Engineer: An arginine on the target, a YjjG family noncanonical pyrimidine nucleotidase from Caldithrix sp., hydrogen-bonds to the backbone near the end of an 84-residue minibinder.

The target sequence is: MSLKDIKTIFFDLDNTLFDHMRAEQTTLKLLLDSRPELFARVNRADFLQTYDKNNTMLWRRMAKGEVSPAELRVLRFKMTFEALNLTPVDYAIFSAKYLEIYLEQTFIVANAVEMLDYLKPKYSLGILSNGFPNVQESKLSRLNMQSYFAYKIYSEDVGVAKPYPGIFSEAANKSRSKPFETIYIGDSYENDIVGAKNFGWQAIFFNPKKTSGNNSLADFEISDLIELNSLF

The starting binder is: SRFKEFLEKLKKLTIEELLEVIEILANIQKERWERAKNGDPPQPEWAIREYKRAYEFLKKELEKFKKGKPSKESIIAVIIIEVF

Predicted structure:
Amino acid sequence: MSLKDIKTIFFDLDNTLFDHMRAEQTTLKLLLDSRPELFARVNRADFLQTYDKNNTMLWRRMAKGEVSPAELRVLRFKMTFEALNLTPVDYAIFSAKYLEIYLEQTFIVANAVEMLDYLKPKYSLGILSNGFPNVQESKLSRLNMQSYFAYKIYSEDVGVAKPYPGIFSEAANKSRSKPFETIYIGDSYENDIVGAKNFGWQAIFFNPKKTSGNNSLADFEISDLIELNSLF
Amino acid sequence: SRFKEFLEKLKKLTIEELLEVIEILANIQKERWERAKNGDPPQPEWAIREYKRAYEFLKKELEKFKKGKPSKESIIAVIIIEVF
């Protein structure tokens, strides 16, 4: 289908508009630096790698409803400390400190604001994100992006996450948009592209790292958000 | 930021007041759980399970804090984890 019929554009937030990866890495480095006595005998790279493995697994389980958000926030640190034989801490306090630092991060994906300024007068824009309403709204507020989006759909409000159809159905209902009028833009092939295409939307794969793989479902692939100004 | 303002408000509370916040949060989750079980309004099954989990967790933590000598930091962390 062509883009000429598009009226509504939904965006992922994390790693599409907000540089979550950079924010998380910065947060973890600051957190580890604040407790050098705990990490003196552990390579920082080993901690970060082990954390990423645990965090990725827990997010997958949360998407299936097997782990709650509150459990995930604590367990990712507990499991990482145990795997590295680190001295136990109060993991709720450690997790709360992570959130305190993380929620101060304001890293914007390159060209996101210029792209949104271009699209806003031409299309209805929405957020469709796996995440917690309070956290995701805090990100939008800190980035001064709240006013761009007429619709904001979060998995924890809906009760189902990408790539499952229920969250796309909720977004379609709130926007009153038909599939041929709707396009999704996200950085996760499986969650964003497969999810949107299976629901019947068009989808743009945002792939700034130019990773190879099976990308055949996406209607377009871009490596820089400014390319949207040429497509639309 | 909303989080920073929320955190600063919590830090001004006494331990006793922070425990009252935990109790209020637990009662909110209990009410949500009871209403959801009765379909008022209808909620997906995962939401019902989460309200129950949150209530039980907050109640358990409240009892642990009442029996011990908790720091304000530990009580605030529980509030933050369950609210954000």

Analyst: That arginine is Arg73. Every structure and outcome here is a model's prediction, untested by experiment.

Engineer: The starting binder is our incumbent. F3L shrinks its Phe3, which rests against target Leu99, Glu100 and Leu103 from helix 1. Suppose I claim this mutant binds better. Do you agree?

Analyst: I disagree; it is predicted to bind worse. It has no reliable placement on the target. Leucine is still hydrophobic, so I infer that this patch needs the ring's breadth.

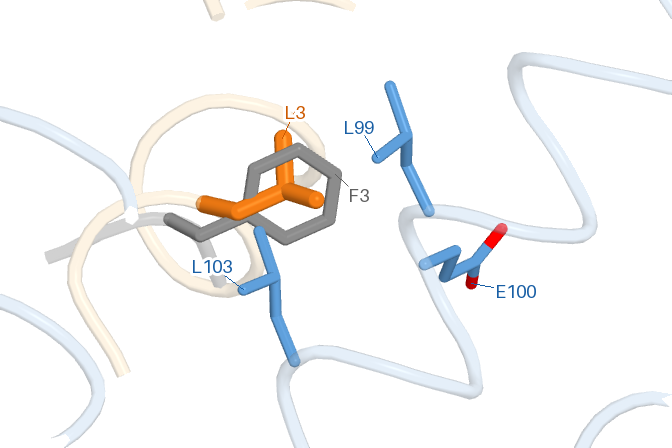
F3L beside target Leu99, Glu100 and Leu103, with the old side chain gray, the new one orange and target residues blue. Dashes in these pictures mark polar contacts in a single prediction; some don't hold up in repeat predictions, and the text doesn't count them.

Engineer: Binder Arg2 grazes target Asn134. Ile81, in helix 4, nestles among target Ala70, Val74 and Ser95, with its backbone bonded to Arg73. Is R2K with I81W likely to strengthen binding?

Analyst: No, it is predicted to weaken it greatly, and the bound arrangement becomes uncertain. Tryptophan may be too bulky for that recess, though the substitutions can't be separated.

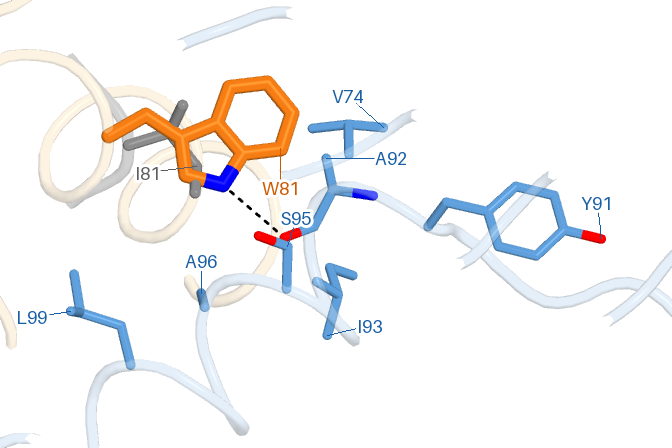
I81W among target residues including Val74, Ala92, Ser95 and Leu99.

Engineer: F3W enlarges the ring facing target Leu99 and Leu103, while I81A trims the side chain against Ala70 and Val74. Does the pair impair binding?

Analyst: Yes, predicted binding is severely impaired, with no dependable docking. Alanine could leave a cavity, tryptophan could crowd its patch, or both.

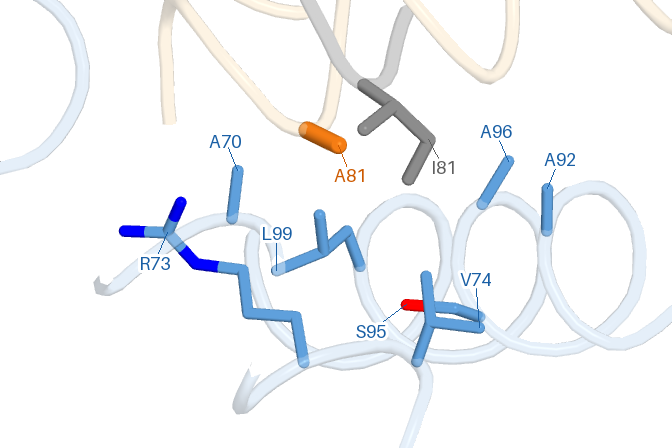
I81A with nearby target residues including Ala70, Arg73, Val74 and Ser95.

Engineer: Ser74, in binder helix 4, lies against target Ile93. I'm curious whether S74N holds the target more firmly than the incumbent does.

Analyst: No, less firmly in the prediction. Asparagine still meets Ile93, and binder Ser1 gains a hydrogen bond to target Glu104, so the contacts don't explain the loss. Asparagine may fit this helical position poorly.

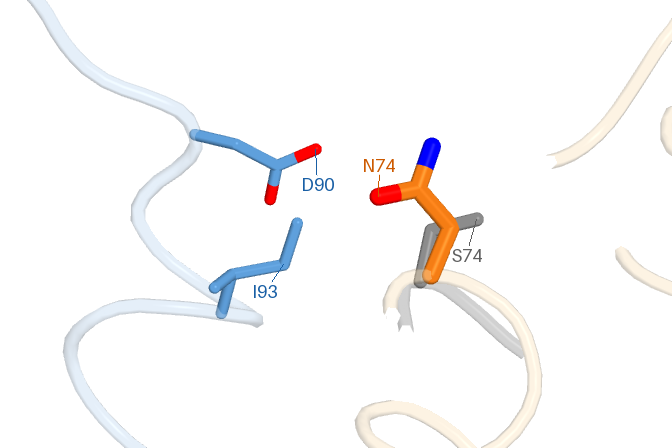
S74N beside target Asp90 and Ile93.

Engineer: The neighboring binder residue, Glu73, also leans on target Ile93. Is binding preserved with E73D?

Analyst: Yes, predicted binding is essentially preserved. Aspartate keeps the charge but scarcely reaches Ile93, suggesting that glutamate's contact contributes little. The starting design remains the incumbent.

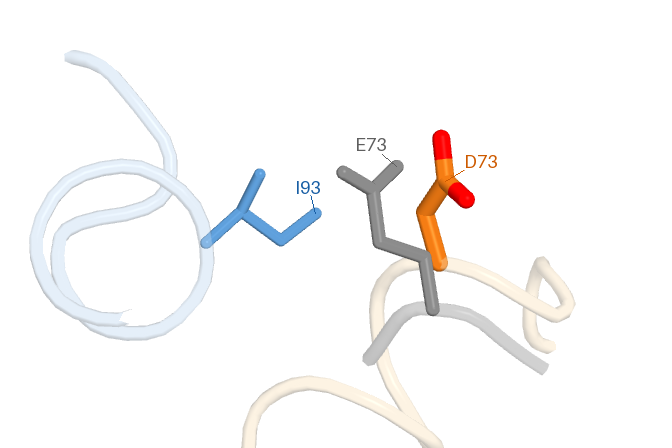
E73D beside target Ile93.

Engineer: F84P replaces the binder's terminal Phe84, which touches target Asn134 and bonds through its backbone to Arg73. My claim is that this mutant binds better. Agree or disagree?

Analyst: Disagree; computed binding is worse, and no trustworthy complex emerges. Proline removes the aromatic ring and constrains the backbone, and either might unsettle the tail.

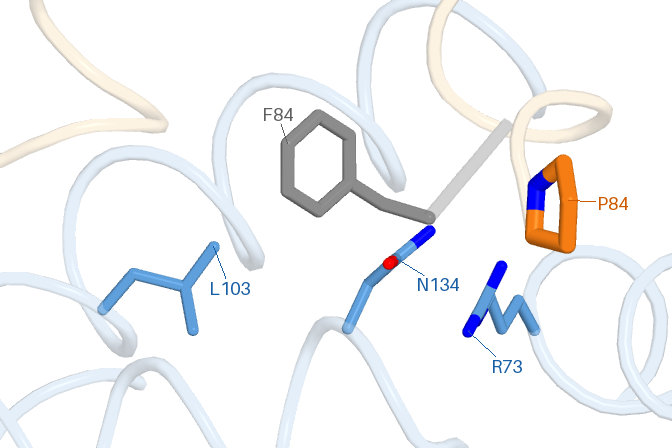
F84P laid onto the earlier design's pose, with target Arg73, Leu103 and Asn134.

Engineer: E73L removes the binder's charge beside target Ile93, and I81R adds one where isoleucine meets Ala70, Val74 and Ser95. Is that likely to strengthen binding?

Analyst: No, it is expected to be far weaker, and the binder's placement is unresolved. I suspect the cost of burying a positive charge near target Arg73, but Leu73 may contribute.

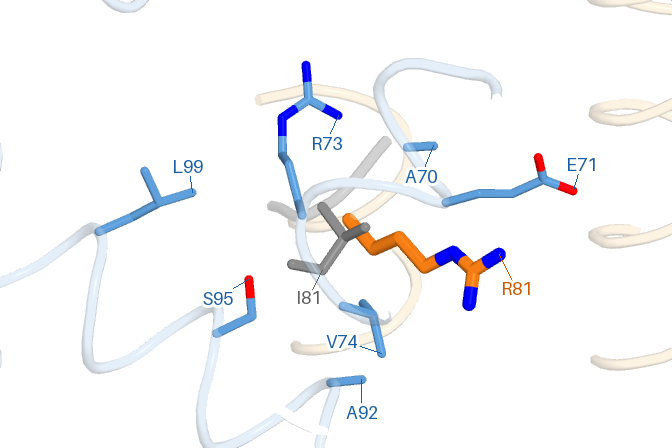
I81R amid target residues including Ala70, Glu71, Arg73 and Val74.

Engineer: E73F puts an aromatic ring in place of that same glutamate against target Ile93. Does it impair binding?

Analyst: No, predicted binding improves greatly, and this mutant becomes the incumbent. Phe73 only brushes Ile93, but the binder shifts. In helix 3, Trp46 now meets target Lys64, while Arg49 bonds to that lysine's backbone and touches Gly65. Binder Leu7 leaves target Glu100, and the hydrogen bonds from Trp46 to target Gly159 and from Arg53 to target Ser68 disappear. The ring's own contact doesn't explain the gain, which may come from the new seating.

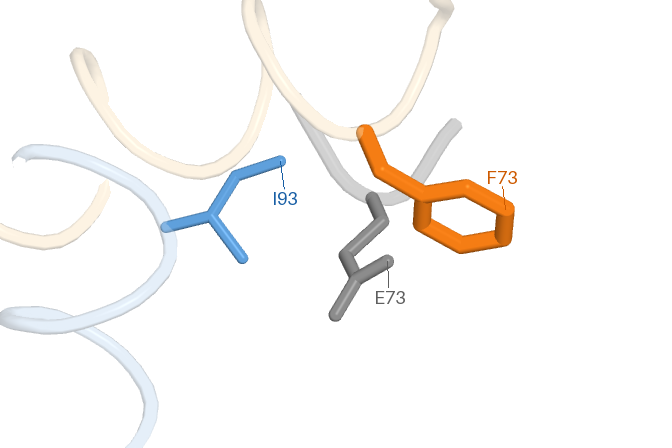
E73F beside target Ile93.

Engineer: Now Glu50, in binder helix 3, touches target Pro69 and sits near the like-charged Glu156. Ala77, in helix 4, fits against target Ala92 and Ile93. I'd value your view on whether E50I with A77F grips more firmly.

Analyst: No, far less firmly, as modelled. Ile50 reaches target Met62 and Gly65, and Phe77 meets Ile93 and Ala96. Binder Phe84 gains target Val135, but Ile80 loses Ala96 and Ile81 loses Ala70. The ring at 77 may wedge helix 4 away, though its effect isn't isolated.

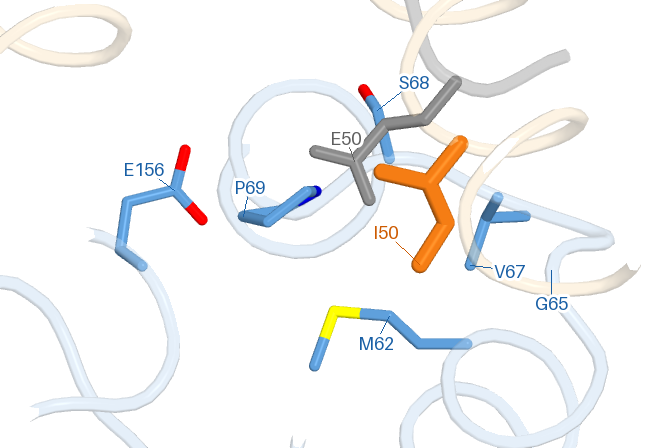
E50I with target residues including Met62, Gly65, Pro69 and Glu156.

Engineer: E50H also replaces the acid beside target Pro69, and comes with E82F, at a helix 4 residue that skims target Ala70. Is binding preserved?

Analyst: Yes, it is predicted to be about the same, so the incumbent stays. His50 keeps Pro69, and Phe82 settles on Ala70 while binder Ile81 trades Ala70 for Ala92. The packing may simply be redistributed.

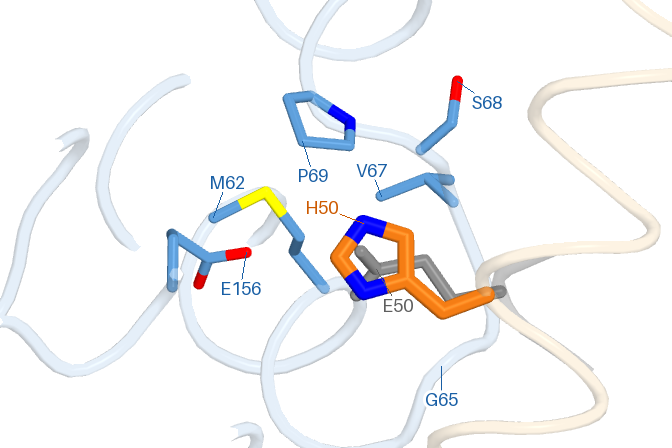
E50H with target residues including Ser68, Pro69 and Glu156.

Engineer: R49Q alters the binder arginine contacting target Lys64 and Gly65, and I81R replaces the isoleucine against Ala70 and Ser95. I propose that this mutant beats the incumbent. Do you agree?

Analyst: I disagree; it is predicted to bind far worse, with no credible docking. Every mutant replacing Ile81 fares badly, which points toward that position, although each carries another substitution. Losing the Arg49 bond could also matter.

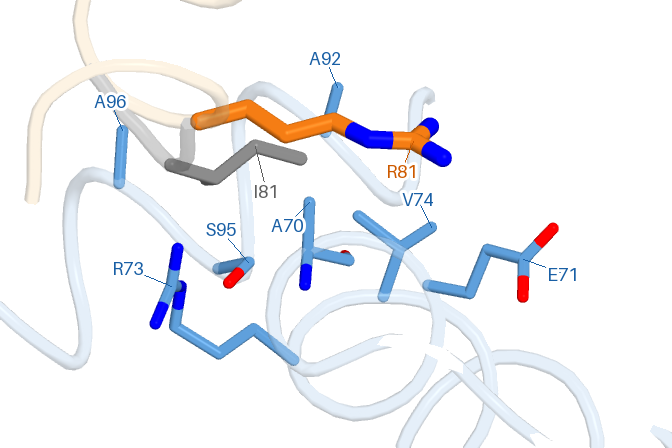
I81R amid target residues including Ala70, Arg73, Ser95 and Ala96.

Engineer: R2N changes the binder arginine that grazes target Asn134. W46P replaces the tryptophan lying against target Lys64 and Val160. Are they likely to strengthen binding?

Analyst: Yes, the prediction is better, and both join E73F in the incumbent. Asn2 makes no lasting contact, Pro46 keeps Lys64, and binder Ile81 adds packing against target Arg73. Proline often suits the start of a helix and might steady helix 3, but neither substitution can take the credit alone.

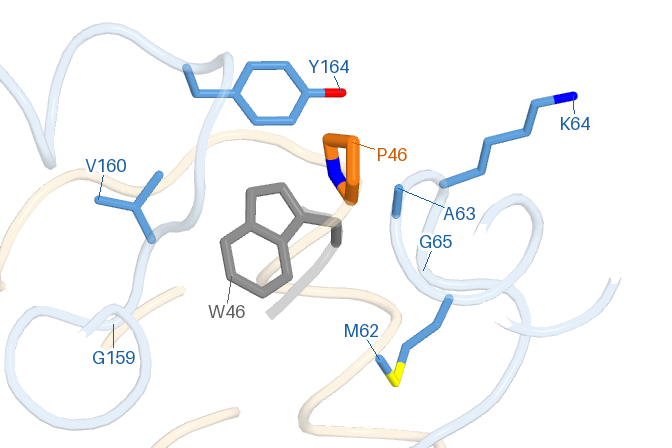
W46P with target residues including Lys64, Gly159, Val160 and Tyr164.

Engineer: In this incumbent, binder Ser74 hydrogen-bonds to target Asp90. Does removing its hydroxyl with S74A impair binding?

Analyst: No, modelled binding is left intact, though we keep serine. Alanine only lightly touches Asp90 and Ile93. Given the earlier asparagine result, small size may matter more than the hydrogen bond.

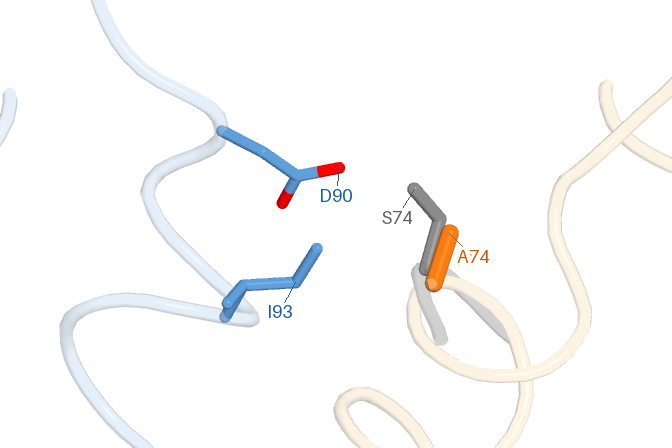
S74A beside target Asp90 and Ile93.

Engineer: Lys66, in binder helix 3, has no persistent contact with the target. I wonder whether K66R makes the hold any firmer.

Analyst: No, it is predicted to be just as firm, and lysine stays. Arginine doesn't engage the target either, so keeping the charge away from the interface presumably changes little.

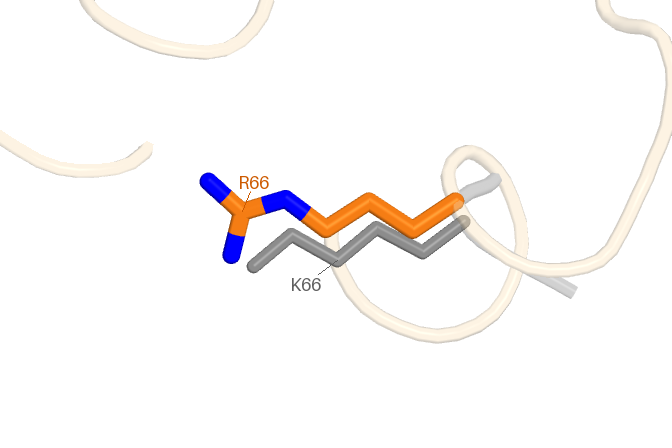
K66R, with no target residue close enough to be drawn.

Engineer: Leu7, in binder helix 1, now lacks a regular partner on the target. Is binding preserved with L7K?

Analyst: Yes, essentially preserved in the prediction, so it isn't adopted. Lys7 forms a salt bridge with target Glu100, binder Arg53 touches target Ser68, and Ile81 swaps packing on Arg73 for Ala96. The cost of shedding water may offset the new charge pair.

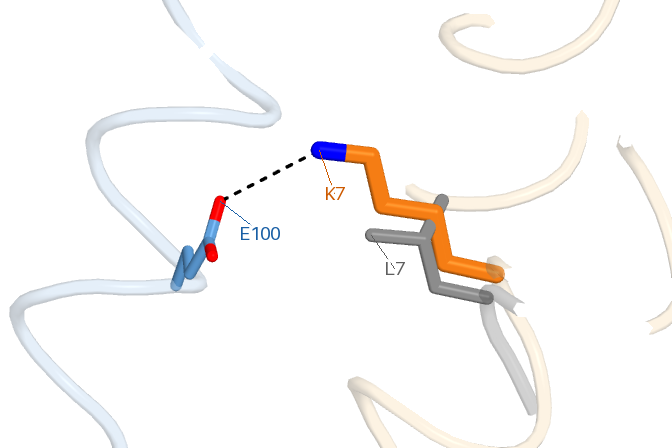
L7K beside target Glu100.

Engineer: E50S shortens the binder acid near target Pro69 and Glu156, and I80L reshapes the helix 4 side chain on target Ala96. Say I claim this mutant binds better. Agree or disagree?

Analyst: Disagree; predicted binding is about equal, and neither is kept. Ser50 skims the target around Pro69, Leu80 retains Ala96, and binder Arr53 picks up target Ser68. As with histidine, removing the acid brings no evident gain, so its repulsion may be minor.

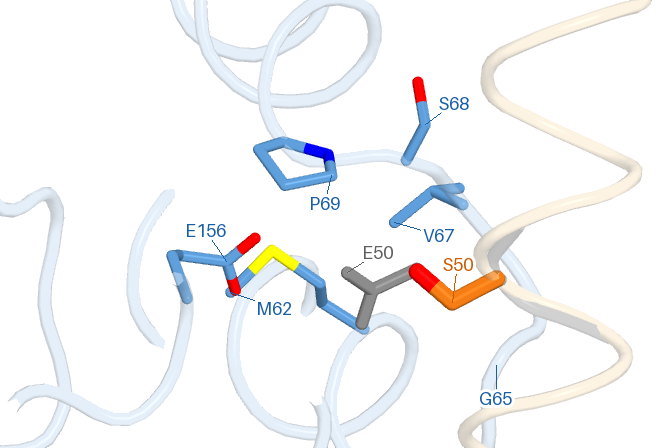
E50S with target residues including Gly65, Val67, Ser68 and Pro69.

Engineer: Which design is best overall?

Analyst: The one carrying R2N, W46P and E73F, which is predicted to bind far better than the start, with a confidently modelled interface.

Its sequence is: SNFKEFLEKLKKLTIEELLEVIEILANIQKERWERAKNGDPPQPEPAIREYKRAYEFLKKELEKFKKGKPSKFSIIAVIIIEVF

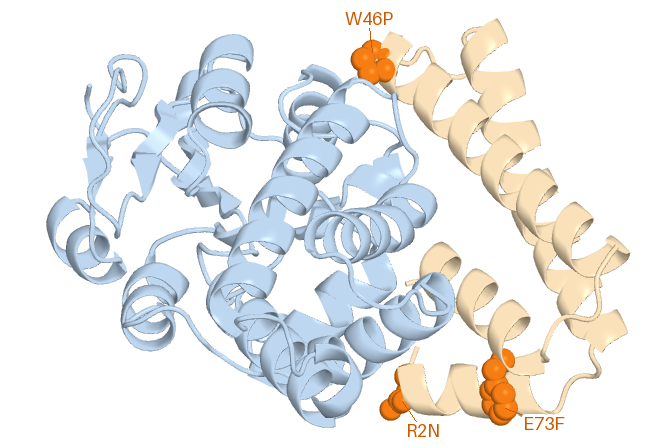
The whole final complex, with the target pale blue, the binder pale orange and the side chains changed by R2N, W46P and E73F as orange spheres.

Engineer: What does this target want from a binder?

Analyst: The predictions favor a closely seated helix 4, with a medium hydrophobic residue, Ile81, against target Ala70, Arg73 and Ser95, an aliphatic one at 80, and small ones at 74 and probably 77. They favor binder Phe3 on the target's Leu99 and Leu103 patch, and Phe84 ending a tail whose backbone bonds to target Arg73 and Asn134.

They also favor phenylalanine at binder position 73, apparently through a seating that brings Arg49 to the backbone of target Lys64, and Pro46 together with Asn2. Binder Arg32 and Arg53 form salt bridges with target Glu156 and Glu71, though no mutant probes them.

The predictions argue against leucine at 3, asparagine at 74 and proline at 84. On the weaker evidence of paired substitutions, they also disfavor bulk at 77 and a tiny, oversized or positively charged side chain at 81.